Client: A tryptophan sits in a helix near the end of my target, a bacterial NUDIX hydrolase, and my nanobody is modelled against it.

The target sequence is: MGKKRRIRPIAICLIRQGDRLLLHEGVDKVKGTRFGRPLGGGVDFGEPSQEAAIREIREELGAEITDVEQLGIVESIYVYEGEPGHEIVFVYSGRFVDESLYEQPSLTITEGKRVFEAQWRSLAELRSGDIHLVPEALWQFL

The starting nanobody is: QVQLQESGGGLVQPGGSLRLSCAASGTDIKNRGLGWYRQAPGKERELVASINLRGILDYAESVEGRFTISRDNVKNTLYLQMNSLKPEDTAMYYCRDWVTQSWGQGTQVTVSS

The two are predicted to dock like this:
């Protein structure tokens, strides 16, 4: 988690196949809830947010995306593990150039030295609340 | 300041109908994404019906064909028409404006024989 007291510009990409979204999943140990978040990350100074979305997918998955479209901008004000957060989230859609990635049950995310997984989740699973889609305002685009 | 007020809940028998209303003030709900959630005791909040930014309607599988979401932009009100109600539909129902991150207070729907 970054600094608690700043508003962070974030770019994310909704990568969708039918009723499934590609999400990085986590657990909020204080709330006892599971959540899923689209891939993306911070927008660098001087960087247009679309370029940030493409760069983050390339950095995290080693993958290229195409048909990139800005869907909108949402404000996300939240508490994660008891710590407040505030993000301005530039929301993009896009699709993998490499179609074989859609056939993998999960994709490996590399973020610096960290390695973890992105998983496909159905919209039905997300609607049920068993795994919370974050930020929730993303439902506006689905 | 944004306020959402749900109404229209109540006790009905299986197979009955109810129409929920969500009156909004302090914001214009025209041309934005909105949703109805429900939460039964001990369960997570479930998104049961939504209107996305392009006006596309979507429903949870458990309610599709039985529930209809709509809005009246003149009255600034979101509706949920619930037909063929089942005991499993028993829950507190909430409307949600994702732009302002506002919740209503909720309205109870109880379906029992």
């Amino acid at each position: 988690m970054g600094k608690k007291r700043r508003i962070r510009p974030i770019a994310i990409c909704l990568i969708r196949q039918g009723d499934r979204l590609l999400l990085h999943e986590g657990v909020d140990k204080v709330k006892g809830t599971r959540f899923g978040r689209p891939l993306g990350g911070g927008v660098d100074f001087g960087e247009p947010s679309q370029e940030a979305a493409i760069r983050e997918i390339r950095e995290e998955l080693g993958a290229e995306i195409t048909d990139v479209e800005q869907l909108g901008i949402v404000e996300s004000i939240y508490v994660y593990e008891g710590e407040p957060g505030h993000e301005i989230v530039f929301v993009y859609s896009g699709r993998f150039v490499d179609e074989s990635l859609y056939e993998q049950p999960s994709l490996t995310i590399t973020e610096g030295k960290r390695v973890f997984e992105a998983q496909w989740r159905s919209l039905a699973e997300l609607r049920s609340g068993d795994i919370h889609l974050v930020p929730e305002a993303l439902w506006q685009f689905l | 300041q944004v306020q959402l007020q749900e109404s229209g809940g109540g006790l009905v028998q299986p197979g009955g109908s109810l129409r929920l209303s969500c009156a909004a003030s302090g914001t214009d709900i025209k041309n934005r994404g909105l949703g109805w959630y429900r939460q039964a005791p001990g369960k997570e909040r479930e998104l049961v019906a939504s209107i996305n930014l392009r006006g596309i309607l979507d429903y949870a599988e458990s309610v599709e064909g039985r529930f209809t979401i709509s809005r009246d932009n003149v009255k600034n009100t979101l509706y949920l028409q619930m037909n063929s109600l089942k005991p499993e539909d028993t829950a507190m129902y909430y409307c949600r404006d994702w732009v302002t991150q506002s919740w209503g207070q909720g309205t109870q729907v109880t379906v029992s024989s």

How do they meet?

Consultant: That residue is the target's Trp139, and the nanobody's Leu47 and Trp98 both rest against it. Nanobody Leu53 lies on target Gln140 and Phe141, while nanobody Asp58 and Arg96 form salt bridges with target Arg127 and Glu136, respectively. Numbering runs sequentially along each chain, with no antibody scheme. All structures and outcomes here are computed, and none has experimental support. Each mutant is compared with the parent sequence, meaning the best design so far.

Client: Take Trp98 to Tyr, Val99 to Asn and Gln101 to Ile, all in CDR3. Trp98 covers target Glu136, Ala137, Trp139 and Gln140. Val99 grazes Gln140, and Gln101 grazes Glu75, Ser76 and Ile77.

Consultant: Predicted binding is far weaker, and no reliable docking emerges. Tyrosine's smaller ring may cover the helix less well, but the three mutations cannot be judged separately.

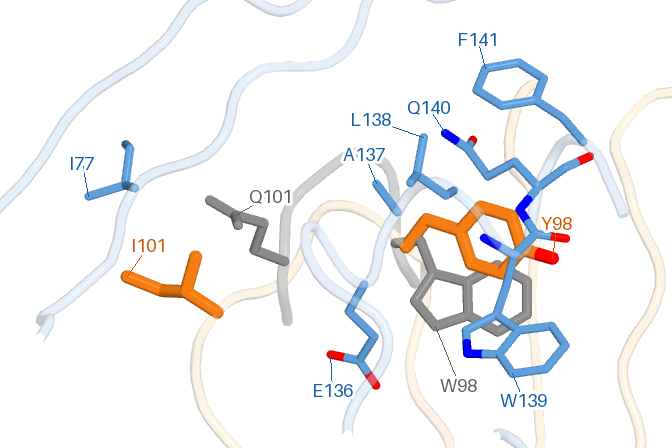
Trp98 to Tyr and Gln101 to Ile, overlaid on the parent pose near target Ile77 and Glu136 to Phe141, with old side chains gray, new ones orange and target residues blue. Throughout, dashed lines are the polar contacts of just the one model drawn; the discussion ignores those that don't recur across predictions.

Client: What about Arg54 to Ser in CDR2? The arginine only brushes target Glu69 and Leu71.

Consultant: This mutant ranks far lower, with no dependable pose. Arginine's positive charge could help near Glu69, though such faint contact does not explain so large a loss.

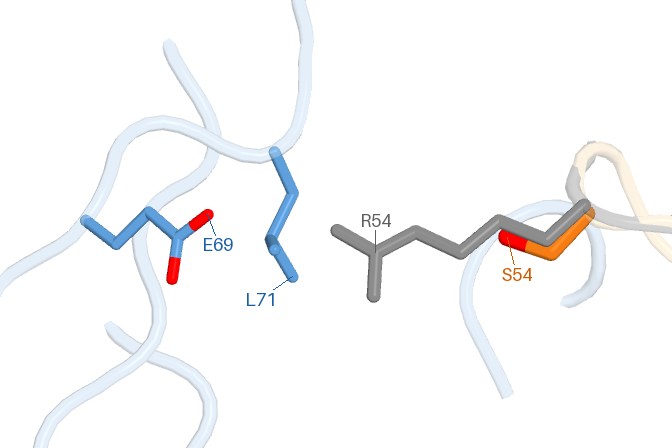
Arg54 to Ser, with target Glu69 and Leu71.

Client: Gly33 in CDR1 just reaches target Gln140. Suppose we change Gly33 to Ser.

Consultant: The predicted effect is strongly negative, and the nanobody's placement becomes uncertain. There may be no room for a side chain, or the loop may need glycine's backbone freedom.

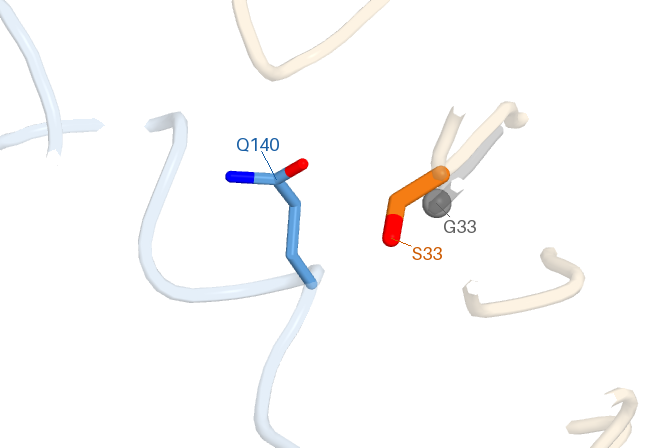
Gly33 to Ser, overlaid on the parent pose beside target Gln140.

Client: And Leu53 to Phe? This CDR2 leucine lies against target Gln140 and Phe141, with a backbone-to-backbone hydrogen bond to Gln140.

Consultant: It is far inferior by the score and finds no convincing pose. Phenylalanine is still hydrophobic, so its broad, rigid ring is probably the difficulty, perhaps holding the backbones too far apart.

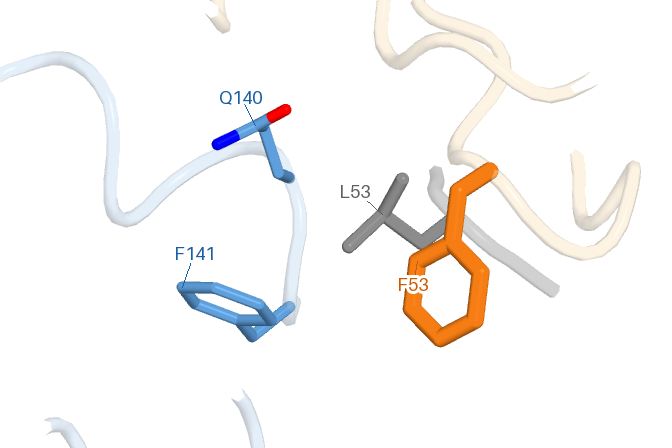
Leu53 to Phe, overlaid on the parent pose with target Gln140 and Phe141.

Client: How does Leu53 to Thr fare against the same target residues?

Consultant: It is predicted to bind far more weakly, again without a trustworthy pose. Threonine is shorter and partly polar, so it likely offers Phe141 too little hydrophobic surface.

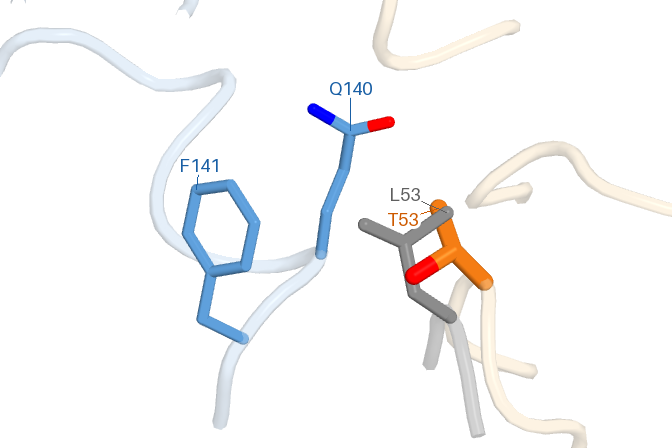
Leu53 to Thr, overlaid on the parent pose with target Gln140 and Phe141.

Client: Consider Leu53 to Ile, Ile56 to Lys and Gln101 to Leu. Leu53 sits on target Gln140 and Phe141, Ile56 in CDR2 has no lasting contact, and Gln101 skims the strand around target Ile77.

Consultant: This mutant ranks higher and becomes the parent sequence, with all three mutations carried forward. Ile53 preserves the packing and the backbone bond, as suits a nonpolar residue of leucine's size. Leu101 now settles against Ile77, a plausible hydrophobic gain. Lys56 comes near target Arg16, where like charges would normally repel. No single mutation can take the credit.

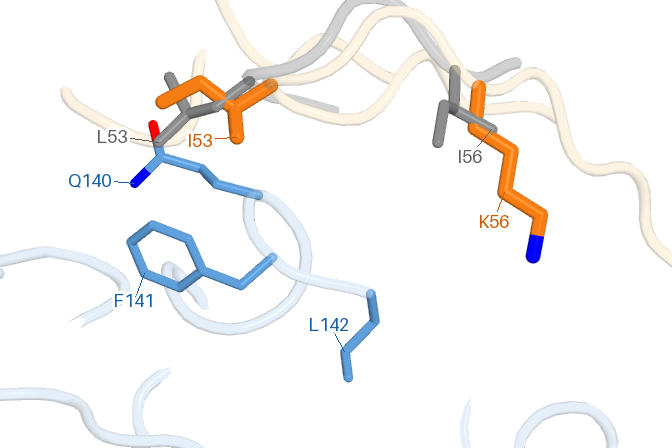
Leu53 to Ile and Ile56 to Lys, with target Gln140, Phe141 and Leu142.

Client: In CDR2, take Asn52 to Ser, Ile53 to Thr and Asp58 to Glu. Asn52 touches target Leu142, Ile53 holds Gln140 and Phe141, and Asp58 pairs with Arg127.

Consultant: Predicted binding is much weaker, with no settled pose. Thr53 is a suspect, given its earlier result alone. A shorter residue at 52 or a longer acid at 58 might also matter.

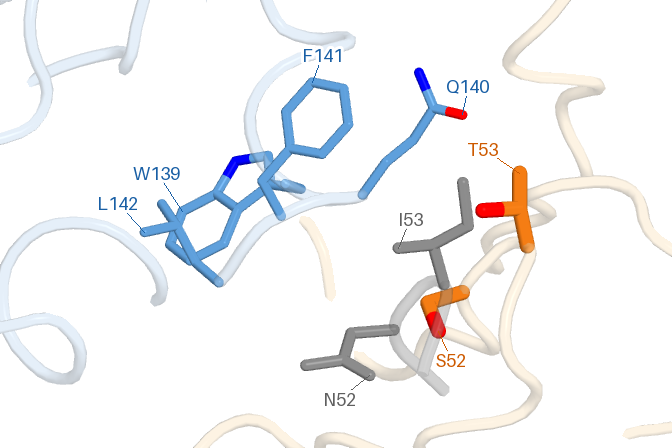
Ile53 to Thr and Asn52 to Ser, with target Trp139, Gln140, Phe141 and Leu142.

Client: What happens with Tyr59 to Leu? This CDR2 tyrosine makes only glancing contact with target Arg127.

Consultant: The predicted effect is negative. Leu59 still skims Arg127, but elsewhere the framework's Tyr37 loses its hydrogen bond to target Glu136, and Trp98 slips off Glu136 and Ala137. Leu101 gains contact with Ala137. Tyr59 may help set the nanobody's angle indirectly.

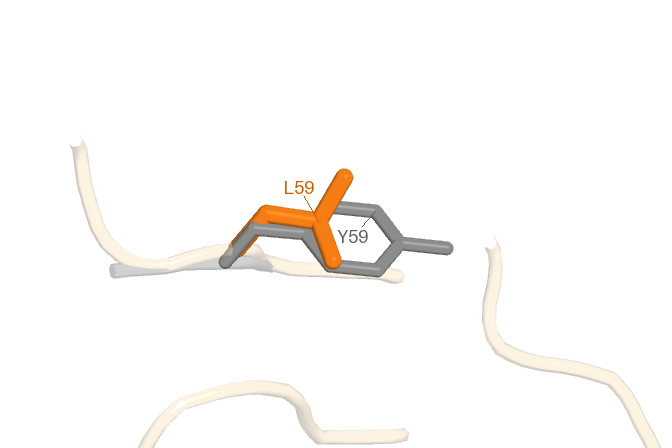
Tyr59 to Leu, with no target residue near enough to draw.

Client: Suppose we combine Gly33 to Ile, Ile53 to Gln and Arg96 to Ile. Gly33 grazes target Gln140, Ile53 lies on Gln140 and Phe141, and Arg96 in CDR3 pairs with Glu136.

Consultant: That ranks far lower and yields no credible docking. Bulk at 33 and polarity at 53 both echo earlier losses, but the contribution of each mutation is unresolved.

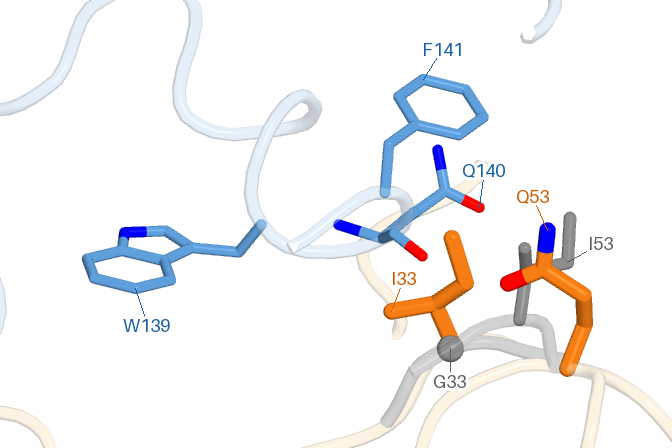
Ile53 to Gln and Gly33 to Ile, overlaid on the parent pose with target Trp139, Gln140 and Phe141.

Client: Leu101 rests on target Ile77. What does Leu101 to Gly do?

Consultant: The mutant is predicted to bind much more weakly, and its pose is unreliable. Glycine removes the side chain facing that strand and may also loosen CDR3.

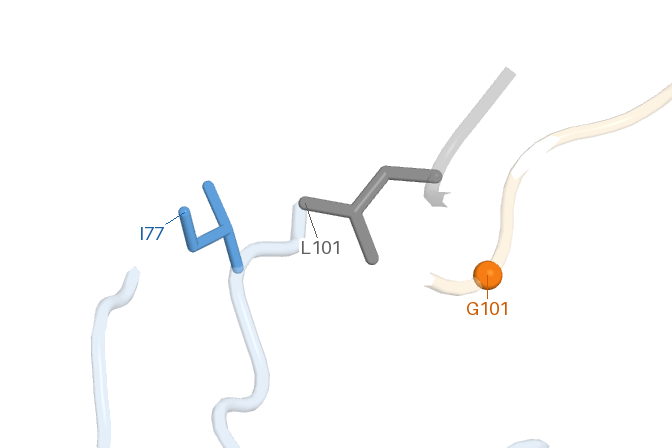
Leu101 to Gly, overlaid on the parent pose beside target Ile77.

Client: And Tyr59 to Phe, at the position that skims target Arg127?

Consultant: It is inferior by the score. The faint contact remains, while nanobody Asn52 shifts from target Leu142 to Gln140. Both replacements at 59 lack tyrosine's hydroxyl, so that group may matter, although the contacts do not show how.

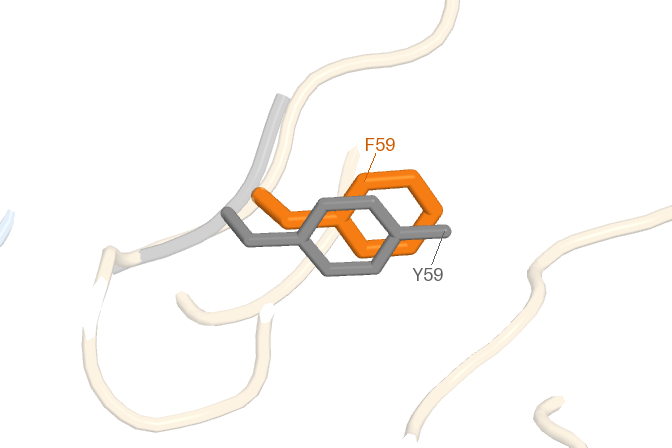
Tyr59 to Phe, with no target residue near enough to draw.

Client: What about Gly33 to Arg, at the edge of target Gln140?

Consultant: Predicted binding is far weaker, with no clear placement. Small serine and long arginine fare alike here, which suggests that the position needs glycine itself.

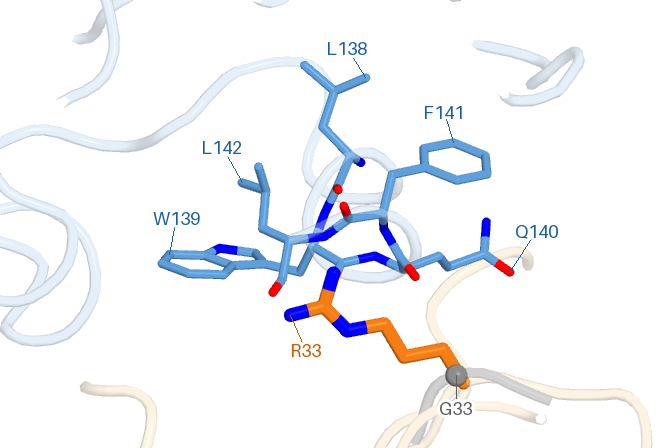
Gly33 to Arg, overlaid on the parent pose with target Leu138 through Leu142.

Client: Take Arg96 to Ile alone. The arginine forms the salt bridge with target Glu136.

Consultant: It ranks about the same, so the parent sequence stays. Ile96 makes no lasting target contact, and Leu101 leaves Ile77. The salt bridge appears dispensable, perhaps because burying charges costs much of what pairing them gains. This also points toward positions 33 and 53 in the earlier triple mutant containing Ile96.

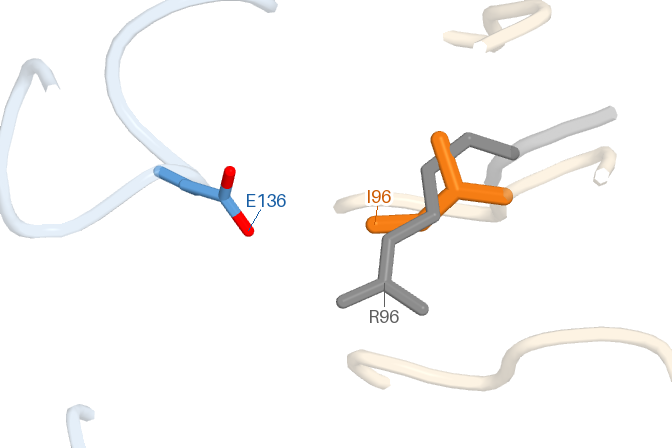
Arg96 to Ile, with target Glu136.

Client: How about Arg32 to His in CDR1? The arginine has no stable contact with the target.

Consultant: The predicted effect is positive, and His32 joins the parent sequence. It makes no stable contact either, but Leu101 moves from target Ile77 to Glu75. The benefit may come indirectly through loop shape or reduced positive charge; the contacts do not settle it.

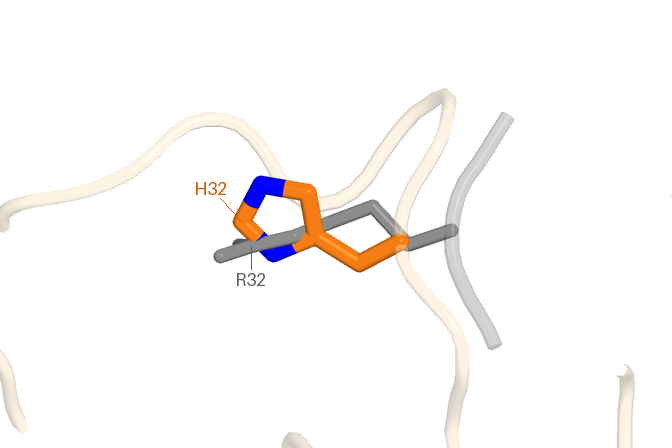
Arg32 to His, with no target residue near enough to draw.

Client: And Trp98 to Arg? In this parent sequence the tryptophan covers target Glu136, Ala137, Trp139 and Gln140, with a hydrogen bond to Glu136 and a backbone hydrogen bond to Gln140.

Consultant: It ranks far lower, and no reliable pose remains. Arginine could in principle pair with Glu136, but it probably cannot replace the broad ring lying across the helix.

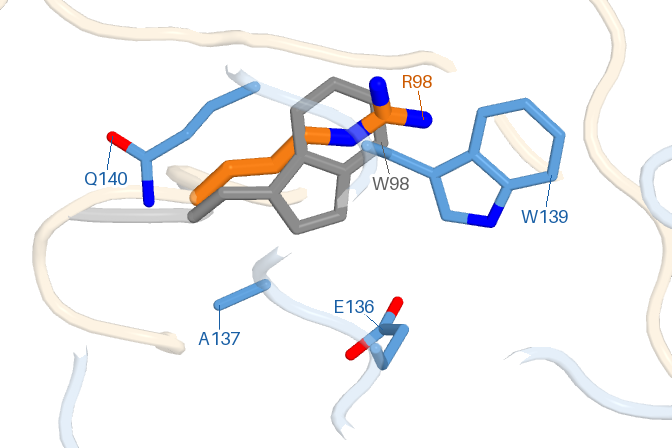
Trp98 to Arg, overlaid on the parent pose with target Glu136, Ala137, Trp139 and Gln140.

Client: Which design comes out best overall?

Consultant: The one carrying Arg32 to His, Leu53 to Ile, Ile56 to Lys and Gln101 to Leu. It is far superior to the start by the score, and its interface is predicted with confidence.

Its sequence is: QVQLQESGGGLVQPGGSLRLSCAASGTDIKNHGLGWYRQAPGKERELVASINIRGKLDYAESVEGRFTISRDNVKNTLYLQMNSLKPEDTAMYYCRDWVTLSWGQGTQVTVSS

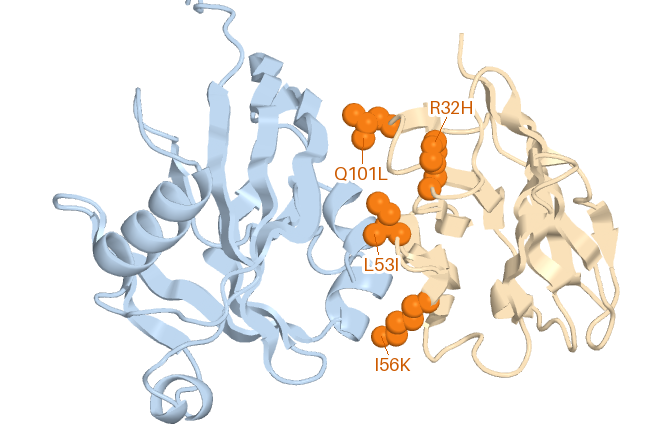
The whole final complex, with the target pale blue, the nanobody pale orange and side chains that differ from the start as orange spheres.

Client: So what does this target want from a binder?

Consultant: The predictions favor covering the target's stretch from Glu136 to Phe141. On the nanobody, that means tryptophan at 98 across the helix, and isoleucine or leucine at 53 against Phe141, with its backbone bonded to Gln140. Leucine suits 101, facing the target strand around Glu75 and Ile77. Gly33, Arg54 and Tyr59 are worth keeping despite their faint contacts, and histidine is preferred to arginine at 32.

The modelled interface also uses nanobody Tyr37 on target Glu136, Glu44 on Gly129 and His132, Glu46 on Ser128, Leu47 on Arg127 and Trp139, Asn52 on Gln140 and Leu142, and Asp58 on Arg127, though none is varied alone. The charge at 96 looks optional. The predictions argue against adding a side chain at 33, placing an aromatic or polar residue at 53, swapping Trp98 for arginine, or reducing 101 to glycine.